# Substitutions in a minibinder against bis(5'-nucleosyl)-tetraphosphatase

The target was bis(5'-nucleosyl)-tetraphosphatase [asymmetrical] from unclassified Eubacteriales.

Target sequence: MKYEKSCGAVIYRHNEDKIEYLLVFNKKAGANGHWGFPKGHKEGTENEYETAQREIFEEIGISVVFCGNTRAVTTYSPKEGIKKDAVYFLATPKSGQEIKLQHSEIAEYSWCSPEKARILLTYDAPVLDKIEKSM

Starting binder sequence: GQNDDDDELLPYLDELIRQANEEMRPLAAQFDKLEREKDRNRRRGSGARSRRLTAQIEQEMAPIRQQHREVKARYDEAEERRQ

This is the structural model for those sequences.
């Protein structure tokens, strides 16, 4: 049994008195892309927050502030013999930044209402459910 | 992060995700336009005309919500059978 971990964040903002979540459309080599949250594989001696910050900056070019102790984890088997944890923190973007996509990995992004986010997140919607319960 | 590591999915569900993306992507764009129109309508007023227009917009959004429920049910059923 092999174990893997990826870390990222559910990034939100307020537009007036409405919450919007940042979703990204990932490209996959040899497979279809999907809407999800920015995340990536934990490397070296990084802790989970260091991984999330690095991956968010690499993929969408911004830095974030992590909010409280909010942390959601999903565990799944991406293929036989592998167990993977995907860890998501709650975060807000730092002010004064523009999103700059790493186009080799990310095709699009969207600031979504909660309902639009769930429509786009066909199987990742439970992550948003877990995060919202802790908000 | 590396592209393959960041995008790992359970291989048996890949085809369902592809189908979901193809079905929902144009509808999500339409849904977004309808949400914006509903918000503009609410900002203009709260009278009977505004309520009628909101109801019309909700009627246009309903088939998109229904399609999403159907897509999700197919995925959930497949995931449940894996167990």
């Amino acid at each position: 049994m092999k174990y893997e971990k990826s870390c990222g964040a559910v990034i939100y903002r307020h537009n007036e008195d409405k919450i919007e979540y940042l979703l990204v459309f990932n490209k996959k080599a040899g497979a279809n892309g999907h809407w999800g949250f920015p995340k990536g594989h934990k490397e070296g001696t990084e802790n989970e927050y260091e991984t999330a910050q690095r991956e968010i900056f690499e993929e969408i070019g911004i830095s974030v502030v992590f909010c409280g102790n909010t942390r959601a984890v999903t565990t799944y088997s991406p293929k036989e013999g592998i167990k993977k944890d995907a860890v998501y923190f709650l975060a807000t973007p730092k002010s004064g930044q523009e999103i700059k996509l790493q186009h080799s990995e990310i095709a699009e992004y969207s600031w979504c209402s909660p309902e639009k986010a769930r429509i786009l997140l066909t199987y990742d919607a439970p992550v948003l459910d877990k995060i919202e319960k802790s908000m | 992060g590396q592209n393959d590591d960041d995008d790992e999915l359970l291989p048996y569900l890949d085809e369902l995700i592809r189908q979901a993306n193809e079905e929902m992507r144009p509808l999500a764009a339409q849904f977004d336009k309808l949400e914006r129109e509903k918000d503009r309508n609410r900002r203009r007023g709260s009278g009977a005309r505004s309520r009628r227009l909101t109801a019309q917009i909700e009627q246009e959004m309903a088939p998109i919500r229904q399609q999403h429920r159907e897509v999700k049910a197919r995925y959930d059923e497949a995931e449940e059978r894996r167990q």

All structures and binding outcomes here were computed predictions, and none was measured in an experiment.

## N to L at position 21 and R to N at position 65

The variant with N to L at position 21 and R to N at position 65 was predicted to bind far worse than the starting design, the first incumbent. Binder N21, in the first helix, had hydrogen-bonded to the backbone of target G33, while R65, in the second, had formed a salt bridge with target E115. Leucine's side chain cannot hydrogen-bond and asparagine has no charge, so either loss could explain why the variant had no reliable placement on the target.

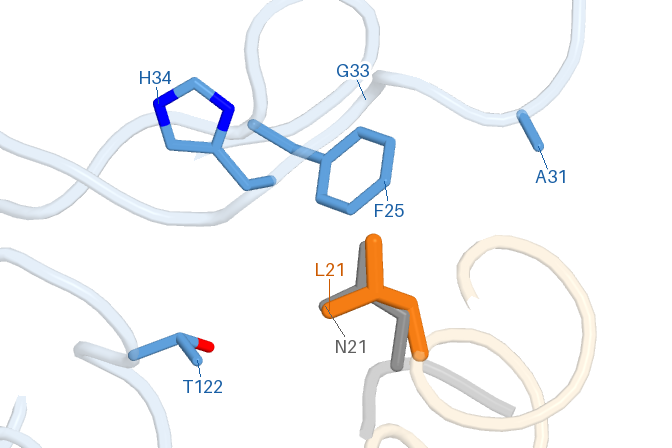
N to L at position 21, with the old side chain gray, the new one orange, and target F25, A31, G33, H34 and T122 blue. Throughout, dashed lines are the polar contacts of just the one model drawn; the text goes by what most predictions agree on, which may be fewer bonds.

## P to A at position 11 and A to G at position 28

With the incumbent as the baseline, P to A at position 11 and A to G at position 28 sharply lowered predicted affinity. In the binder's first helix, P11 had made no lasting contact, whereas A28 had rested against target L120. Glycine removes that methyl group and tends to loosen helices, a plausible reason why the modelled binding mode became uncertain, although neither substitution was tested alone.

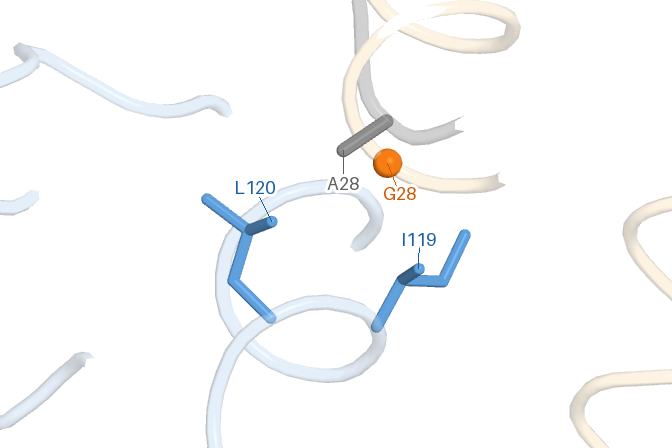
A to G at position 28, with target I119 and L120.

## R to V at position 65

Against the target, R to V at position 65 made for a worse predicted binder. Valine could not replace the salt bridge to target E115, and no dependable complex emerged. This single substitution suggested that a long, positive side chain mattered here.

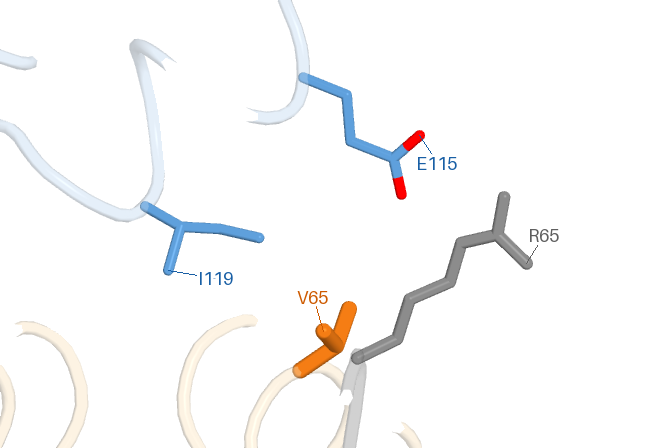
R to V at position 65, with target E115 and I119.

## D to N at position 4 and F to D at position 31

For the variant with D to N at position 4 and F to D at position 31, the predicted interface was far worse. Binder D4, in the N-terminal loop, had only grazed target A29, but F31, in the first helix, had lain against target E115 and I119. The variant could not be placed with confidence. An aspartate beside a glutamate and a hydrophobic side chain seemed the likelier cause, though the two effects were not separated.

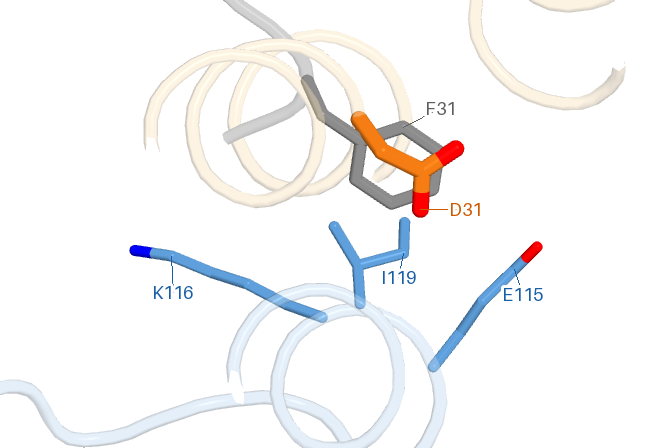
F to D at position 31, overlaid on the incumbent's pose, with target E115, K116 and I119.

## L to Q at position 10 and F to K at position 31

Relative to the incumbent, L to Q at position 10 and F to K at position 31 greatly lowered predicted affinity. Binder L10, a loop residue, had touched target S77 and P78, so two hydrophobic contact residues became polar at once, and the bound arrangement was left uncertain. Lysine could in principle pair with target E115, but any such attraction apparently failed to compensate.

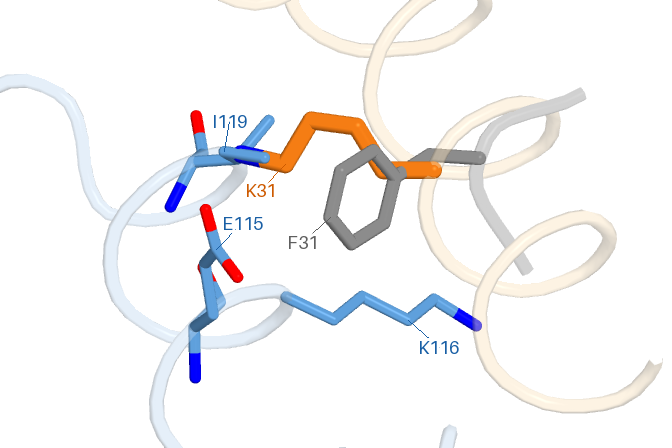
F to K at position 31, overlaid on the incumbent's pose, with target E115, K116 and I119.

## F to L at position 31

On its own, F to L at position 31 made for a far worse predicted binder. Although leucine is hydrophobic, it too gave no convincing complex. The surface formed by target E115 and I119 probably needed the reach and flat face of the phenyl ring.

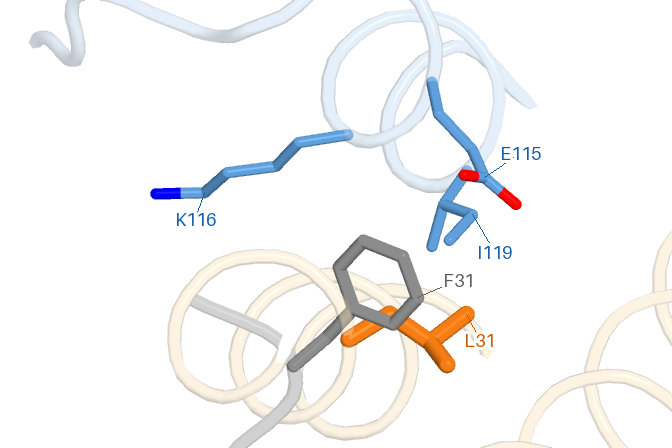
F to L at position 31, overlaid on the incumbent's pose, with target E115, K116 and I119.

## H to W at position 68

The variant with H to W at position 68 was predicted to bind worse. From the second helix, tryptophan kept histidine's hydrogen bond to the backbone of target R118 and its contact with target I119, and added packing against R118. Elsewhere, binder M24 settled against I119, while binder G1 lost a hydrogen bond to target E55. These contacts did not clearly explain the decline.

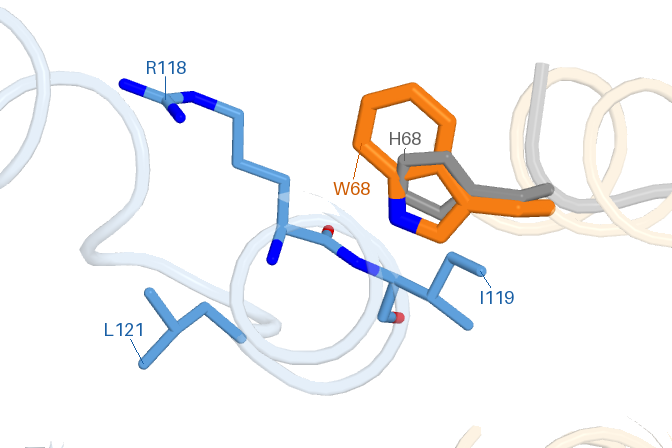
H to W at position 68, with target R118, I119 and L121.

## M to K at position 24

With the incumbent as the baseline, M to K at position 24 raised predicted affinity. Methionine, in the first helix, had only brushed target I119. Lysine lay against it and hydrogen-bonded to the backbones of target I119 and L120. These residues end a helix, where exposed carbonyl oxygens probably suited a positive donor.

The binder also shifted, bringing its A28 against target K116 and its R43 against target E16. This variant became the incumbent.

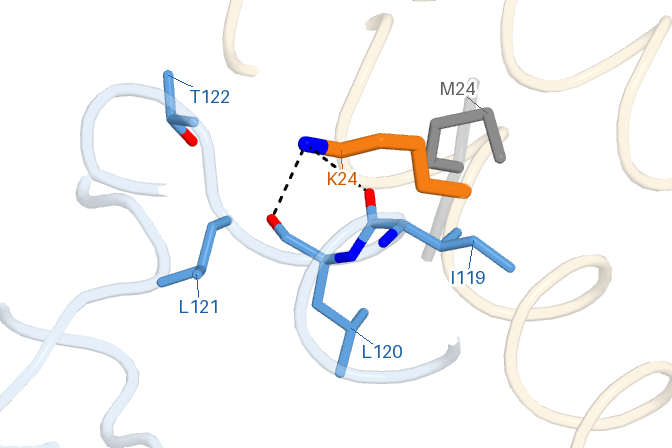
M to K at position 24, with target I119, L120, L121 and T122.

## K to S at position 24 and H to W at position 68

Together, K to S at position 24 and H to W at position 68 made for a far worse predicted binder. Serine kept the hydrogen bond to target I119 but lost the packing there and the bond to target L120, consistent with its shorter reach. Binder W68 again contacted target R118 and I119. Since tryptophan had already been unfavorable alone, both substitutions may have contributed.

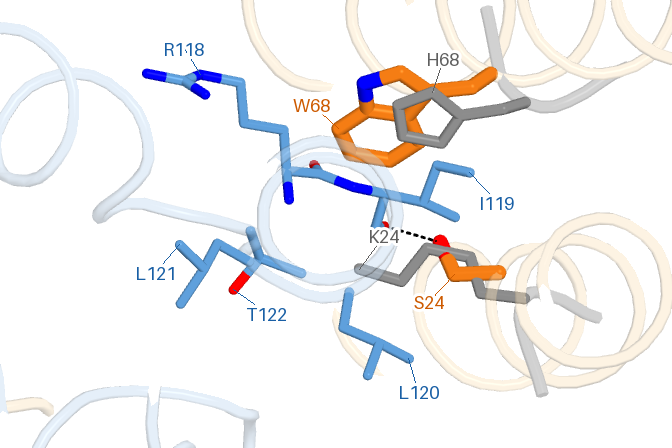
K to S at position 24 and H to W at position 68, with target R118, I119, L120, L121 and T122.

## R to Y at position 18 and R to D at position 42

For the variant with R to Y at position 18 and R to D at position 42, both in the first helix, predicted binding was about the same. Tyrosine touched target N32 as arginine had. Aspartate removed a like charge near target K18 but formed no salt bridge, and binder L9 lost contact with target Y123. Neither substitution was kept.

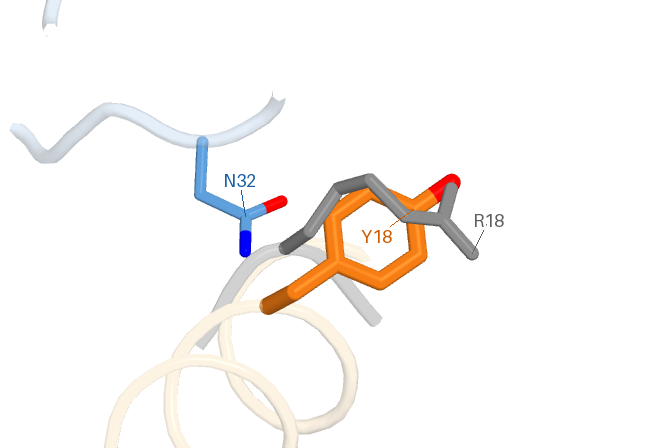
R to Y at position 18, with target N32.

## K to Q at position 72

Compared with the incumbent, K to Q at position 72 raised predicted affinity. Lysine had found no steady partner from the second helix, whereas glutamine's neutral amide hydrogen-bonded to the backbone of target T122. The binder moved, and its loop residues D6 and D7 gained contacts with target G40, K84 and N26, while its N21 lost the bond to target G33. The gain may have reflected both the new bond and the repositioning. Q72 joined K24 in the incumbent.

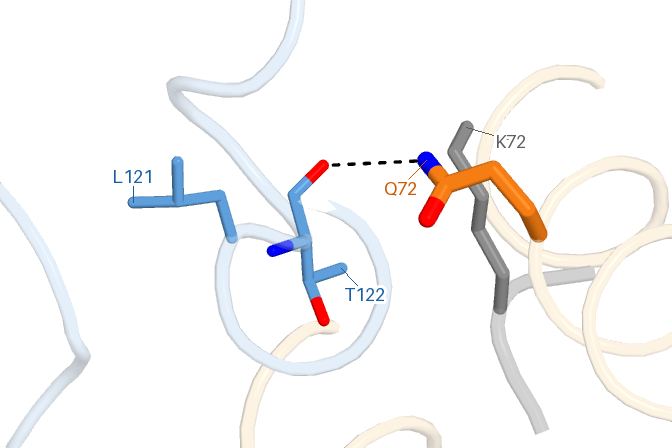
K to Q at position 72, with target L121 and T122.

## D to E at position 6

Against the target, D to E at position 6 made for an essentially unchanged predicted binder. Aspartate had hydrogen-bonded to target S6, touched G40 and H41, and formed salt bridges with K39 and K84. The longer glutamate merely skimmed target K28. As the pose shifted, binder I17 and A28 met target H34 and L120, respectively. Either these contacts compensated or the loop's bonds had contributed little. The incumbent kept D6.

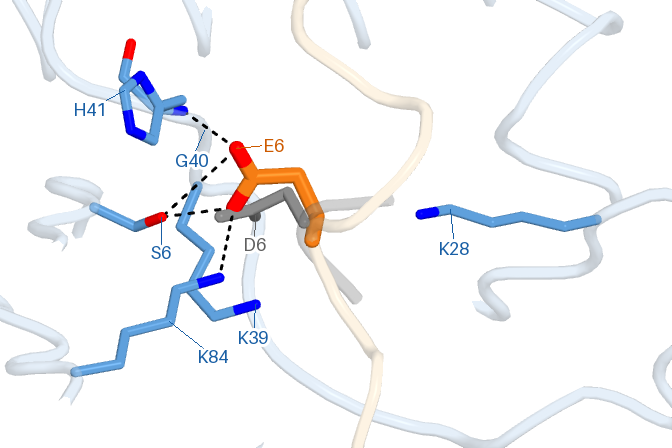
D to E at position 6, with target S6, K28, K39, G40, H41 and K84.

## L to Q at position 10

The variant with L to Q at position 10 was predicted to bind about as well as the incumbent and was not kept. Glutamine gave up leucine's contact with target P78, while binder N21 traded a bond to target T122 for one to G33. This tolerance suggested that lysine at position 31 had caused the earlier loss when paired with Q10, although the background had since changed.

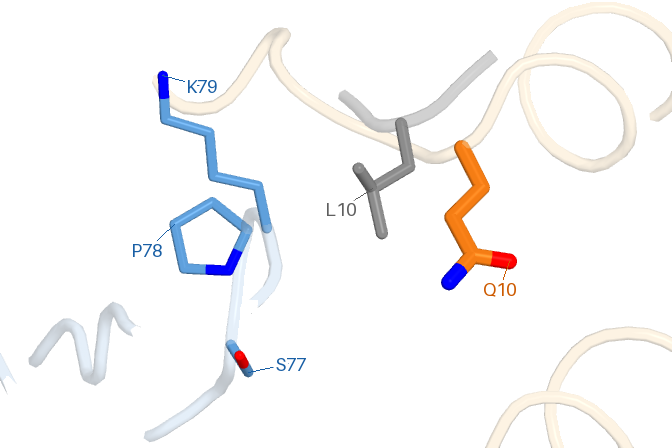
L to Q at position 10, with target S77, P78 and K79.

## Y to F at position 75 and D to N at position 76

With the incumbent as the baseline, Y to F at position 75 and D to N at position 76 raised predicted affinity. In the second helix, binder Y75 had touched target T122, and F75 reached target Y123 as well. Position 76 made no persistent contact before or after. The binder shifted, its D7 engaging target Y76 and K84 as its D6 released target S6, K39 and G40.

Removing the hydroxyl may have let the ring sit better beside Y123, but removing the neighboring charge could also have helped. Both substitutions were carried forward.

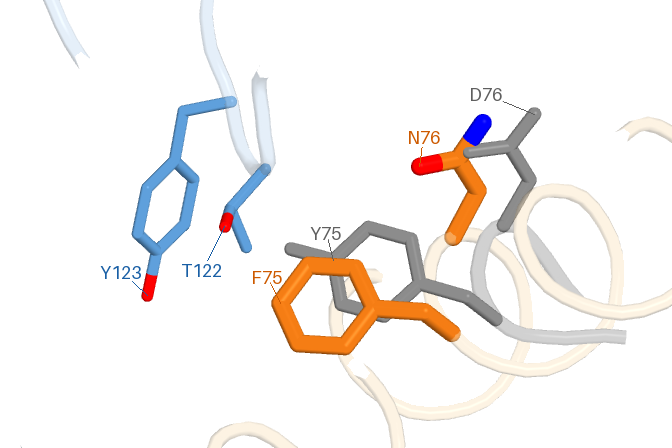
Y to F at position 75 and D to N at position 76, with target T122 and Y123.

## K to E at position 24

Against the target, K to E at position 24 made for a far worse predicted binder. In the incumbent, lysine had donated hydrogen bonds to the backbones of target I119 and L121. With glutamate, no well-defined binding mode remained. A carboxylate cannot donate those bonds and was probably repelled by the carbonyl oxygens, supporting the inference that this site preferred a positive donor.

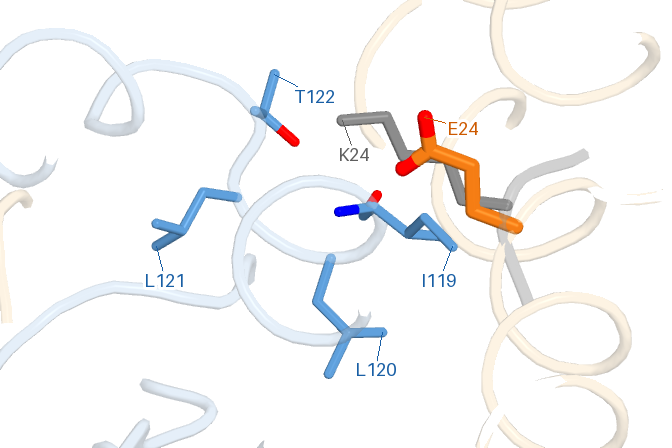
K to E at position 24, with target I119, L120, L121 and T122.

## L to N at position 10 and D to E at position 32

For the variant with L to N at position 10 and D to E at position 32, the predicted interface was better. Binder L10 by then had no stable contact, and neither did N10. In the first helix, E32 preserved aspartate's packing and salt bridge with target K116.

The new hydrogen bonds arose in the N-terminal loop, joining binder Q2, D4 and D5 to target H34, Y76 and A29, respectively. Asparagine may have let the loop rearrange, or glutamate may have reached K116 more comfortably. The contacts did not settle which, and both entered the incumbent.

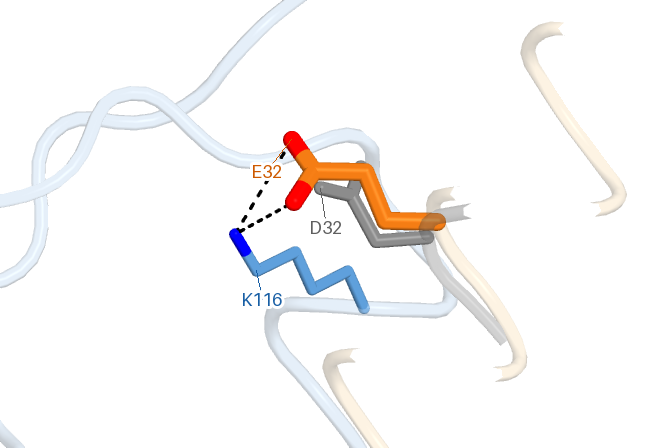
D to E at position 32, with target K116.

## F to W at position 31 and F to Y at position 75

Relative to the incumbent, F to W at position 31 and F to Y at position 75 lowered predicted affinity. Tryptophan still covered target E115 and I119, and tyrosine kept the ring's contacts while adding a hydrogen bond to target Y123. Binder I17 and K24 also gained contacts, but its G1, Q2 and D4 lost bonds to target Y88, H34 and Y76. Those distant losses may have outweighed the gains. Neither substitution could be singled out, and neither was kept.

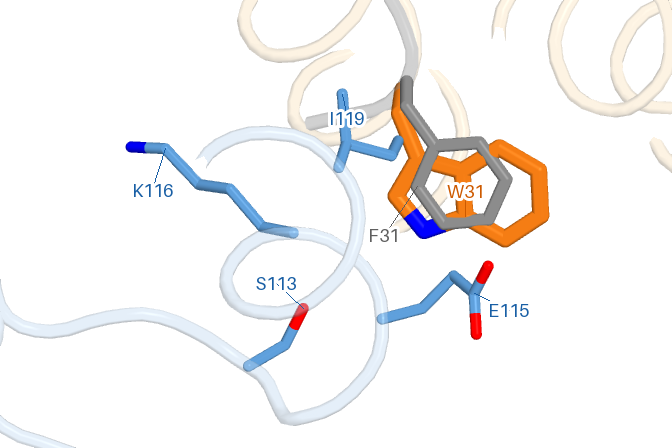
F to W at position 31, with target S113, E115, K116 and I119.

## The substitutions taken together

The best design carried L to N at position 10, M to K at 24, D to E at 32, K to Q at 72, Y to F at 75 and D to N at 76. Its interface was modelled with confidence, and it was predicted to bind far better than the starting design.

Final binder sequence: GQNDDDDELNPYLDELIRQANEEKRPLAAQFEKLEREKDRNRRRGSGARSRRLTAQIEQEMAPIRQQHREVQARFNEAEERRQ

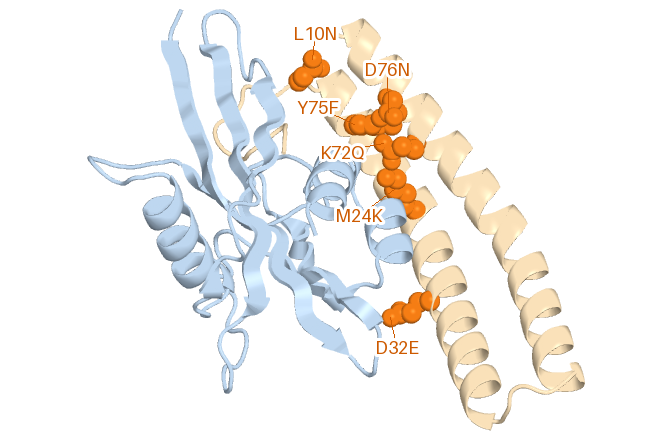
The whole final complex, with the target pale blue, the binder pale orange, and side chains that differ from the start as orange spheres.

The predictions favored a binder that gripped the target's helix and adjoining loop from E115 to Y123. Single substitutions gave the clearest support to phenylalanine at binder position 31 against target E115 and I119, arginine at 65 opposite E115, and side chains that bonded to the target's backbone: lysine at 24, histidine at 68 and glutamine at 72. Paired substitutions gave weaker support to asparagine at 21, alanine at 28, glutamate at 32 and phenylalanine at 75.

The predictions disfavored an acid at binder position 24, leucine or a charged residue at 31, a short uncharged residue at 65, and tryptophan at 68. Loop positions 6 and 10 were more forgiving. Added contacts alone did not ensure better predicted binding, which appeared to depend on matching each side chain's reach, shape and charge to its site.